The target is the bacterial addiction module toxin RelE.

Target sequence: MAFILILKPGAKKELDKLEYTDRIKAQIVLEIILEDPFSGKKLTGELPNQYSMRTWPFRIVYEIRKQQLIILILRIRHRKDAYR

Starting nanobody, numbered sequentially like the target: DVQLVESGGGSVQAGGSLRLSCAASGKNFRIKAMGWFRQAPGKEREGVAAGRTRDGSTYYADSVKGRFTVSLDNAENTVYLQMNSLKPEDTALYYCAAQALKRGSGGPSVLETYWGQGTQVTVSS

Computed backbone of the complex, before any changes:
């Protein structure tokens, strides 16, 4: 399955704030999401098609929009910054 | 940066065929996926077809399955869309998109998304 991955501006800012090694890890998770978007944990609730992928030290929340053939990255959070 | 150039649009009668192409150019990038999107006036942009470079897997919108074929030339960073059995409802501005891994000189590679300017496809009944 092939999609185009798009970061929301907020997620892009979160990614850009990460230290060098953490940014590398986040980019690896984004590539995993691009290649296998349905392998993430499907989030339950009112917003369908949202998923989360956790790889220490990150959680990335994304939405799969099948009609638009896109993956929309909503948030990128480092685990040490677990406060909201 | 990375630039995408579409070609191959035009006008045909229903039942006809067109072939679109889109080439990516620039420095320090690697294509991960390329695809086609379209937008008709007054409508939301929709995905048409996409392919990924790693294993050549493809994805198609239900409305075009069996009629359109997407293909990638990884060596030329080029995606094609062969459109057969065209219908008036296929009339739209067709955009190329590319998912690229862009190498920075002092930082990690970054996953970026690039869009073409679009090429018009018009199918008359």
């Amino acid at each position: 399955m092939a999609f185009i991955l798009i970061l929301k501006p907020g997620a892009k800012k979160e990614l850009d704030k990460l230290e060098y090694t953490d940014r590398i890890k986040a980019q690896i998770v984004l590539e995993i999401i691009l290649e296998d978007p349905f392998s993430g944990k499907k989030l339950t609730g009112e917003l369908p098609n949202q998923y989360s992928m956790r790889t220490w030290p990150f959680r990335i929340v994304y939405e799969i929009r099948k009609q638009q053939l896109i993956i929309l990255i909503l948030r990128i959070r480092h685990r040490k910054d677990a406060y909201r | 940066d990375v630039q995408l150039v579409e070609s191959g649009g035009g006008s045909v009668q229903a039942g006809g065929s067109l072939r679109l192409s889109c080439a990516a150019s620039g420095k320090n990038f690697r294509i991960k996926a390329m695809g086609w999107f379209r937008q008709a006036p007054g409508k939301e942009r929709e995905g048409v077809a996409a392919g990924r470079t790693r294993d050549g897997s493809t994805y198609y919108a239900d409305s075009v399955k069996g009629r359109f074929t997407v293909s990638l030339d990884n060596a030329e960073n080029t995606v094609y869309l062969q459109m057969n059995s065209l219908k008036p409802e296929d009339t739209a501005l067709y955009y190329c998109a590319a998912q690229a891994l862009k190498r920075g000189s002092g930082g990690p590679s970054v996953l970026e998304t690039y869009w073409g300017q679009g090429t018009q496809v018009t199918v008359s009944s």

All structures and binding effects described here were computed, and none should be taken as an experimental result.

R52W, in the binder's CDR2, was predicted to destabilize the complex severely. The arginine had formed a salt bridge with target E35 and a hydrogen bond to its backbone, and with tryptophan no reliable binding pose emerged. A bulky, neutral ring cannot pair with a carboxylate as arginine does, which may explain the loss.

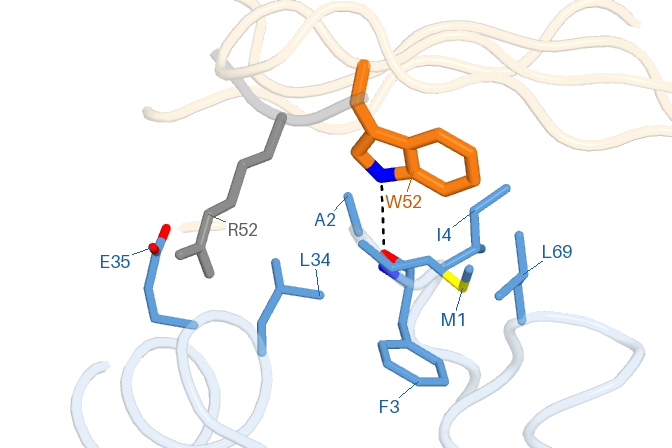
R52W near target A2, L34 and E35, with the old side chain gray, the new one orange and target residues blue. Dashes in these pictures mark polar contacts in a single prediction; some don't hold up in repeat predictions, and the text doesn't count them.

Y59W/A97Q/G106K gave much lower predicted affinity. Y59 in CDR2 had rested against target M1 and L69, while A97 and G106 in CDR3 had only grazed target I4 and Y20, respectively. The variant could not be placed with confidence. Every edit added bulk, so crowding was plausible, but no single edit could be blamed.

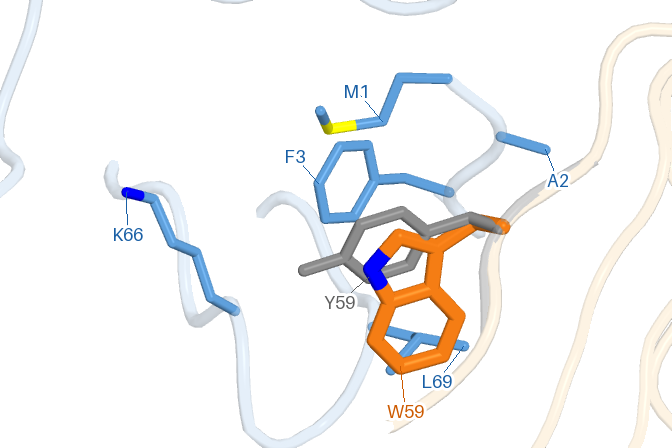
Y59W near target M1, F3 and L69, with the variant laid onto the earlier design's pose.

Predicted affinity was also lower for A98P/V110Y/E112T, all in CDR3. Y110 kept the valine's contact with target Q27, but P98 lost a faint touch on target I4, and T112 gave up the salt bridge to target K12. Binder Y59 gained target F3, while binder L111 lost target L30. The lost contacts may have contributed, as may proline's constraint on the backbone.

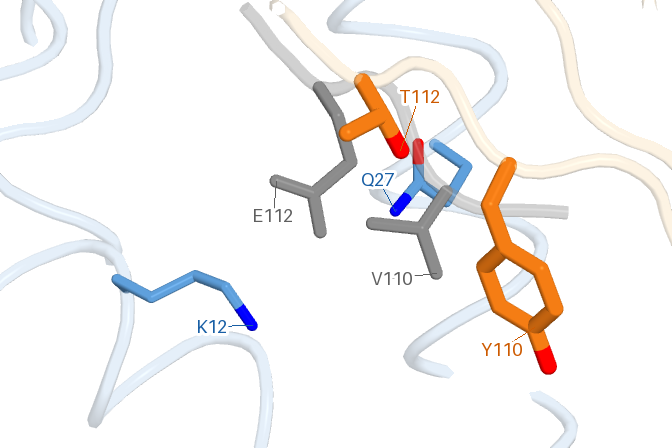
V110Y and E112T with target K12 and Q27.

L111H was predicted to destabilize the complex greatly. This CDR3 leucine had nestled against target L5, L30 and L34, with its backbone hydrogen-bonded to target Q27. Histidine left the pose uncertain, probably because a polar ring suits that cluster of leucines poorly.

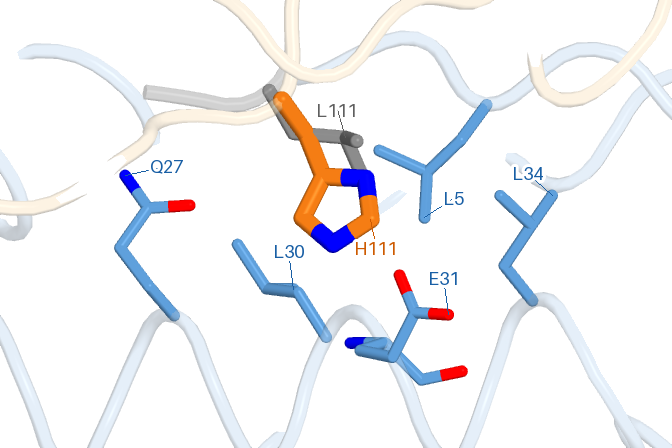
L111H among target L5, Q27, L30 and L34.

With L111V, predicted affinity was again far lower, and no dependable pose was found. Valine is hydrophobic, but it is shorter than leucine and branches nearer the backbone. Together with the histidine result, this suggested that the target's leucine patch needs the right reach and shape as well as a nonpolar partner.

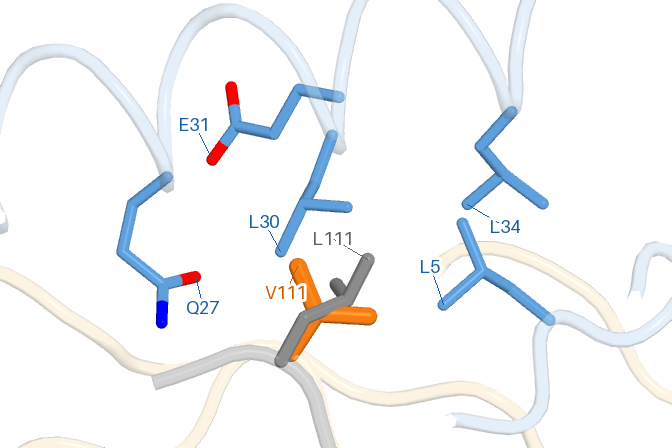
L111V among target L5, Q27, L30 and L34.

S57D/G106T/E112Y was strongly destabilizing in the prediction. S57 in CDR2 had lain at the fringe of target M1 and A2, G106 had skimmed target Y20, and E112 had paired with target K12. The variant added a charge, restricted a flexible glycine and removed a salt bridge, but without a trustworthy pose these effects could not be separated.

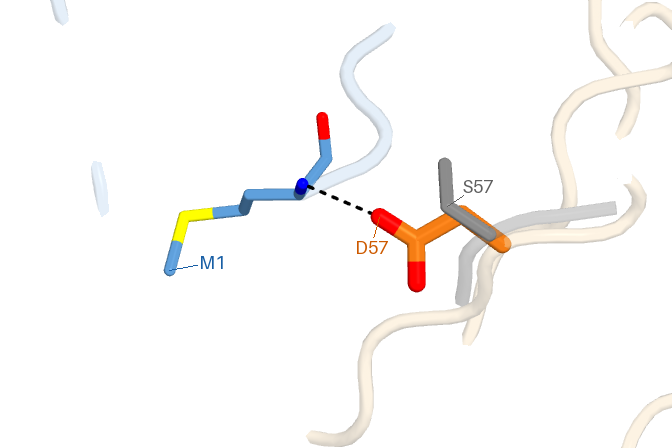
S57D beside target M1.

R54S/P108A/V110Y raised predicted affinity and became the best design so far. In CDR2, S54 replaced a salt bridge to target E35 with a hydrogen bond. In CDR3, A108 kept the proline's contacts with target Y20 and I24, and the larger Y110 reached target I24 as well as Q27. Binder R52, Y59 and A97 also gained contact with target A2, F3 and I4, respectively. The interface seemed to fit more closely, though the credit belonged to the edits as a group.

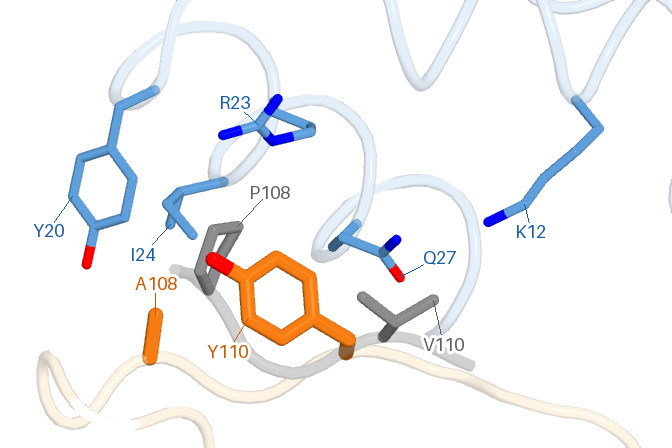
P108A and V110Y near target Y20, R23, I24 and Q27.

Q99N, added to that design, was predicted to stabilize the complex substantially and was carried forward into the best design so far. Like glutamine, this CDR3 asparagine hydrogen-bonded to the backbone of target L5 and lay against target L5 and L34. Binder R52 traded contact with target A2 for packing against target E35, and binder E112 showed the salt bridge to target K12 seen at the start. The shorter amide may have let the loop sit more snugly, but the contacts alone did not explain so large a gain.

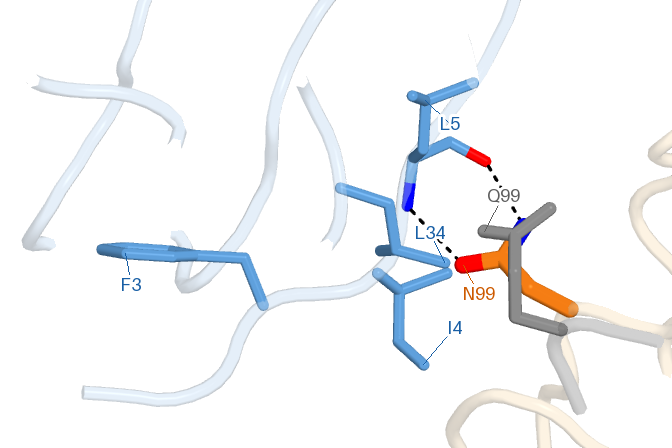
Q99N near target I4, L5 and L34.

Predicted affinity fell steeply with G35F/A97I/Y110W, which had no well-defined pose. Binder G35 in CDR1 had been just within reach of target I4, A97 had sat against that same residue, and Y110 by now lay along target R23 and Q27. Enlarging both positions facing target I4 may have overfilled the space, though the tryptophan could also have contributed.

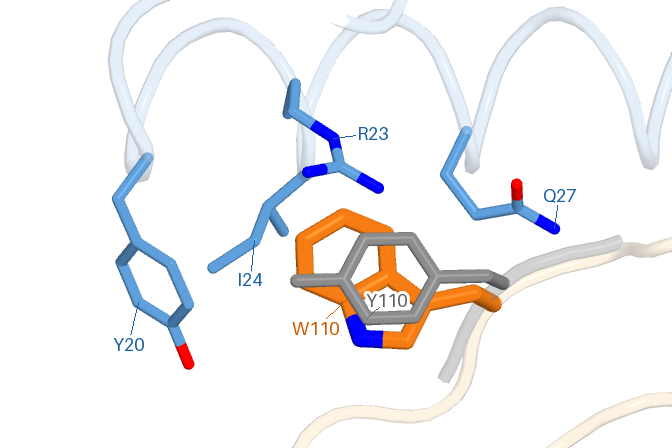
Y110W near target R23, I24 and Q27.

F29Y/S109D/E112Y left predicted affinity about the same and was not kept. CDR1 position 29 had no lasting target contact with either ring, and CDR3 position 109 only brushed target Q27 before and after. Y112 lost the salt bridge to target K12 and found no replacement. That bridge therefore appeared dispensable, at least alongside these other edits.

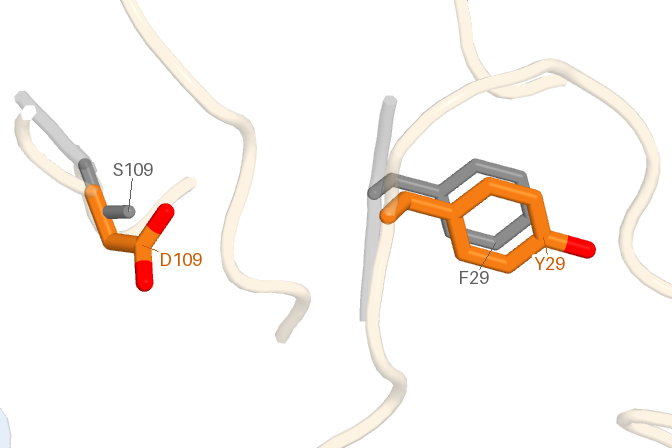
S109D and F29Y, with no target residue close enough to be drawn.

G35Y/S57D/S109D was predicted to destabilize the complex sharply. Where glycine had hardly reached the target, Y35 met target F3 and I4 and hydrogen-bonded to the F3 backbone. D57 bonded to the backbone of target M1, and D109 stayed peripheral. Binder T113 and W115 gained target I4, but R52 lost its packing against target E35, and Y59 lost target A2 and K66. The new contacts may have come at the expense of CDR2's fit.

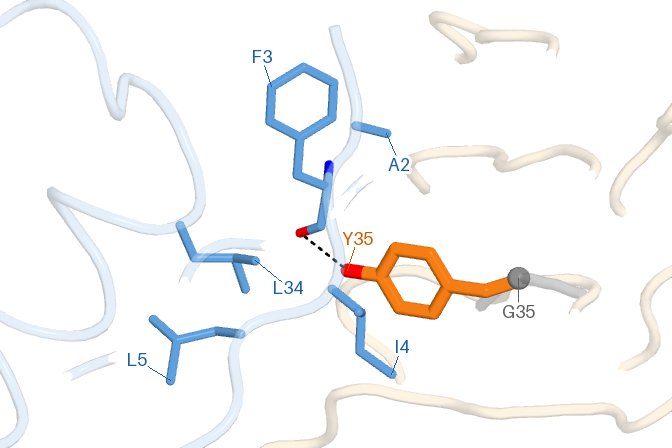
G35Y near target F3, I4 and L5.

For S54R/N99D/A108G, predicted affinity was far lower, and the binder adopted a different pose. R54 formed a salt bridge with target E31, where serine had bonded to target E35. D99 left target L5 and L34 for the edge of target K25 and I28, and G108 moved from target Y20 and I24 to the vicinity of target S39 to K41. Aspartate lacks the amide's hydrogen bond donor and brings charge to a nonpolar patch, which is one possible cause.

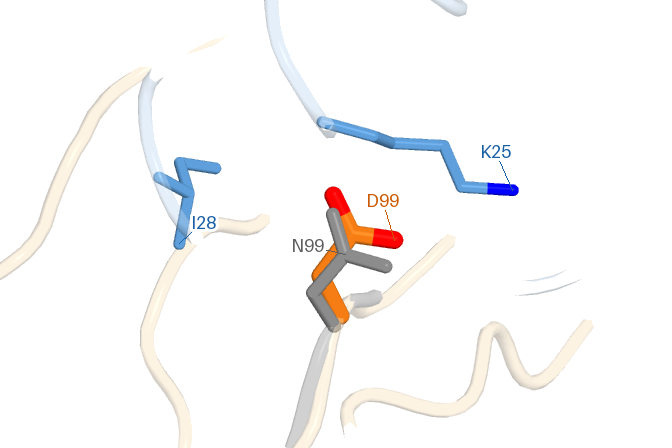
N99D near target K25 and I28, with the old binder laid onto the new pose.

G35F/G106D/S109H carried a large predicted loss of stability, with a shifted pose. F35 pressed against target F3 and I4, D106 turned a glancing contact with target Y20 into packing and a hydrogen bond, and H109 remained marginal at target Q27. Binder R52 again lost packing against target E35, and Y59 lost target A2 and F3. The resemblance to the G35Y variant suggested that a ring at binder position 35 displaces CDR2.

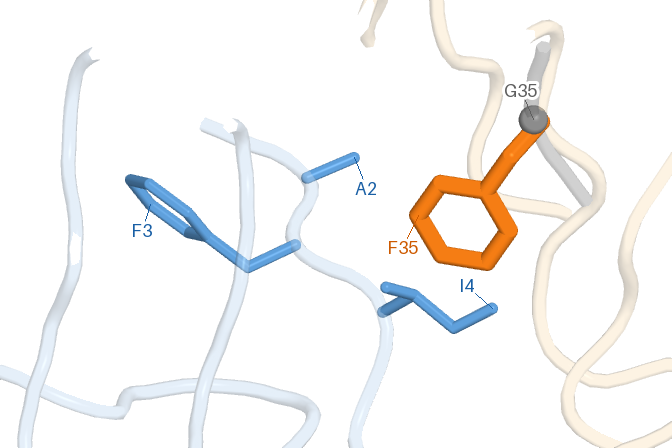
G35F beside target A2, F3 and I4.

A33P/R52N/Y59W lowered predicted affinity considerably. P33 in CDR1 firmed up alanine's light contacts with target F3, I4 and L34. However, N52 touched only target A2, giving up arginine's hold on target E35 and the M1 backbone. W59 reached target Q67 and L69 but lost target M1, A2, F3 and K66. Nearby gains, including binder F37 and A50 against target L69, evidently did not compensate. As with R52W, losing the arginine was a likely factor.

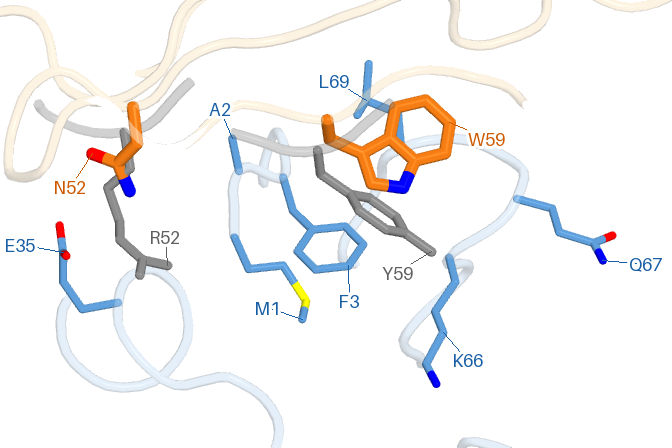
Y59W and R52N near target A2, E35, Q67 and L69.

Y59W/A97D/L101V was predicted to leave the complex much less stable, and its pose was unresolved. The edits replaced the broadly engaged Y59, put a charge where A97 had met target I4, and shortened the CDR3 leucine lying against target E31. Charge beside the hydrophobic I4 looked unfavorable, but the other edits may have mattered too.

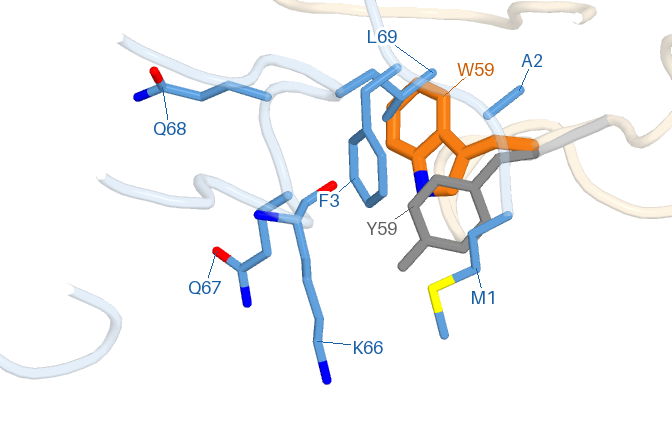
Y59W near target M1, F3, K66 and L69, with the variant laid onto the earlier design's pose.

On its own, A97Y gave far lower predicted affinity. The tyrosine kept alanine's contact with target I4 and added target I6. Binder N99 also gained target I4, while binder Y59 lost target K66. The contacts did not account for such a drop, but every larger residue tried at position 97 had appeared in a much poorer variant, suggesting limited room.

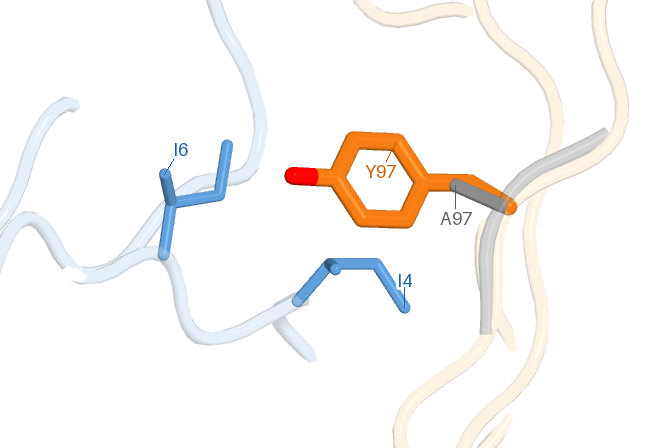
A97Y against target I4 and I6.

A50Q made little difference to the predicted stability of the complex and was not adopted. This CDR2 alanine had touched only target A2, whereas glutamine also reached target F3, I4 and L69 and hydrogen-bonded to the L69 backbone. The cost of burying and ordering a flexible polar side chain may have offset those gains.

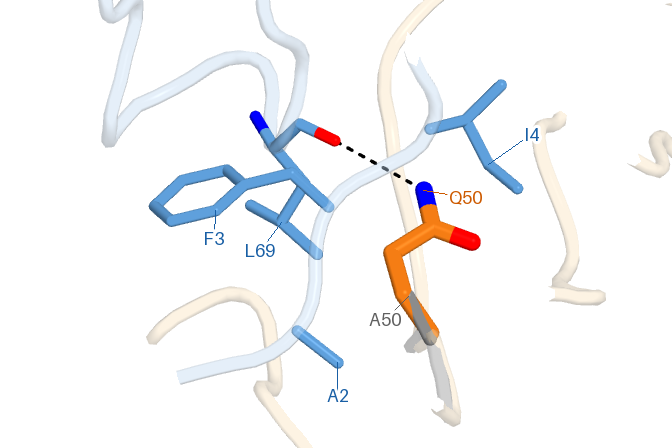
A50Q among target A2, F3, I4 and L69.

K32Y/N99F/A108P was predicted to destabilize the complex heavily, and it bound in another pose. K32 in CDR1 had lain against target L34 and formed a salt bridge with target E35. Y32 instead hydrogen-bonded to target E35 and met target I28, E31 and I32. F99 left target L5 and L34 for target T21, K25 and I28, while P108 moved to target G40 and K41. Both variants lacking an amide at binder position 99 had changed pose, hinting that it anchors the loop, although both also altered position 108.

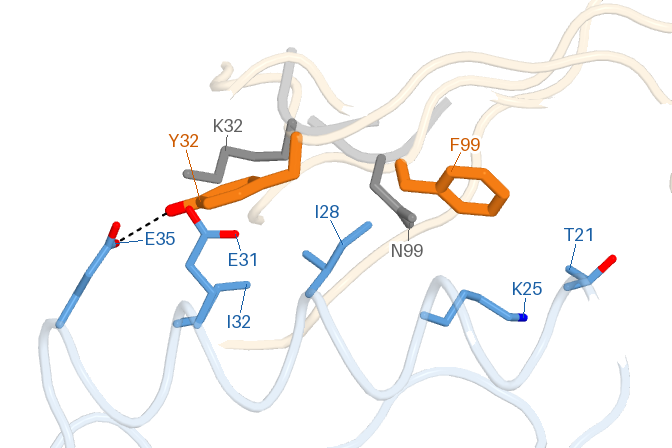
N99F and K32Y near target K25, I28, E31 and E35, with the old binder laid onto the new pose.

The best design overall carried R54S/Q99N/P108A/V110Y. Its predicted affinity was far higher than that of the starting nanobody, and its interface was modelled with confidence.

Final sequence: DVQLVESGGGSVQAGGSLRLSCAASGKNFRIKAMGWFRQAPGKEREGVAAGRTSDGSTYYADSVKGRFTVSLDNAENTVYLQMNSLKPEDTALYYCAANALKRGSGGASYLETYWGQGTQVTVSS

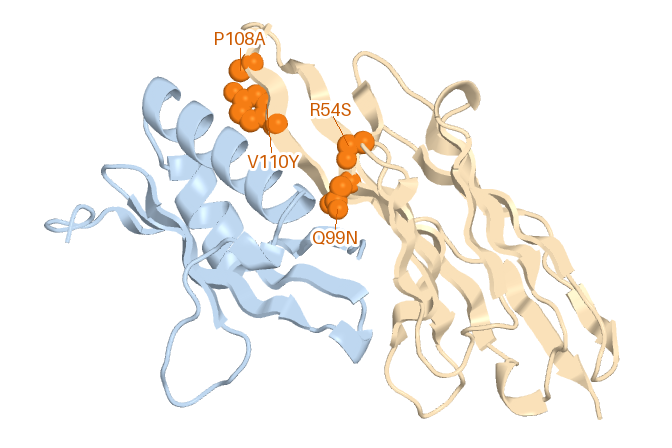
The final complex, with the target pale blue, the binder pale orange and the side chains that differ from the start as orange spheres.

Against RelE, the predictions favored a binder that covered the target's L5, L30 and L34 with leucine at position 111 and met the target's L5 backbone with a short amide at 99, supported by T113. Target E35 was best served by arginine at binder position 52, accompanied by K32 and S54. Binder Y59 spanned target M1 to F3, K66 and L69, while framework F37 covered target I4 and I70. Binder A108 and Y110 suited the helix from target Y20 to Q27, though their benefit was seen only together with R54S.

The predictions argued against replacing binder R52 or L111, or enlarging A97. On the weaker evidence of combined edits, they also disfavored rings at binder position 35, tryptophan at 59, and acidic or aromatic residues at 99. Binder positions 29, 50, 109 and 112 appeared more forgiving. Extra contacts alone did not raise predicted affinity, and near target I4 the predictions favored keeping binder positions 35 and 97 small.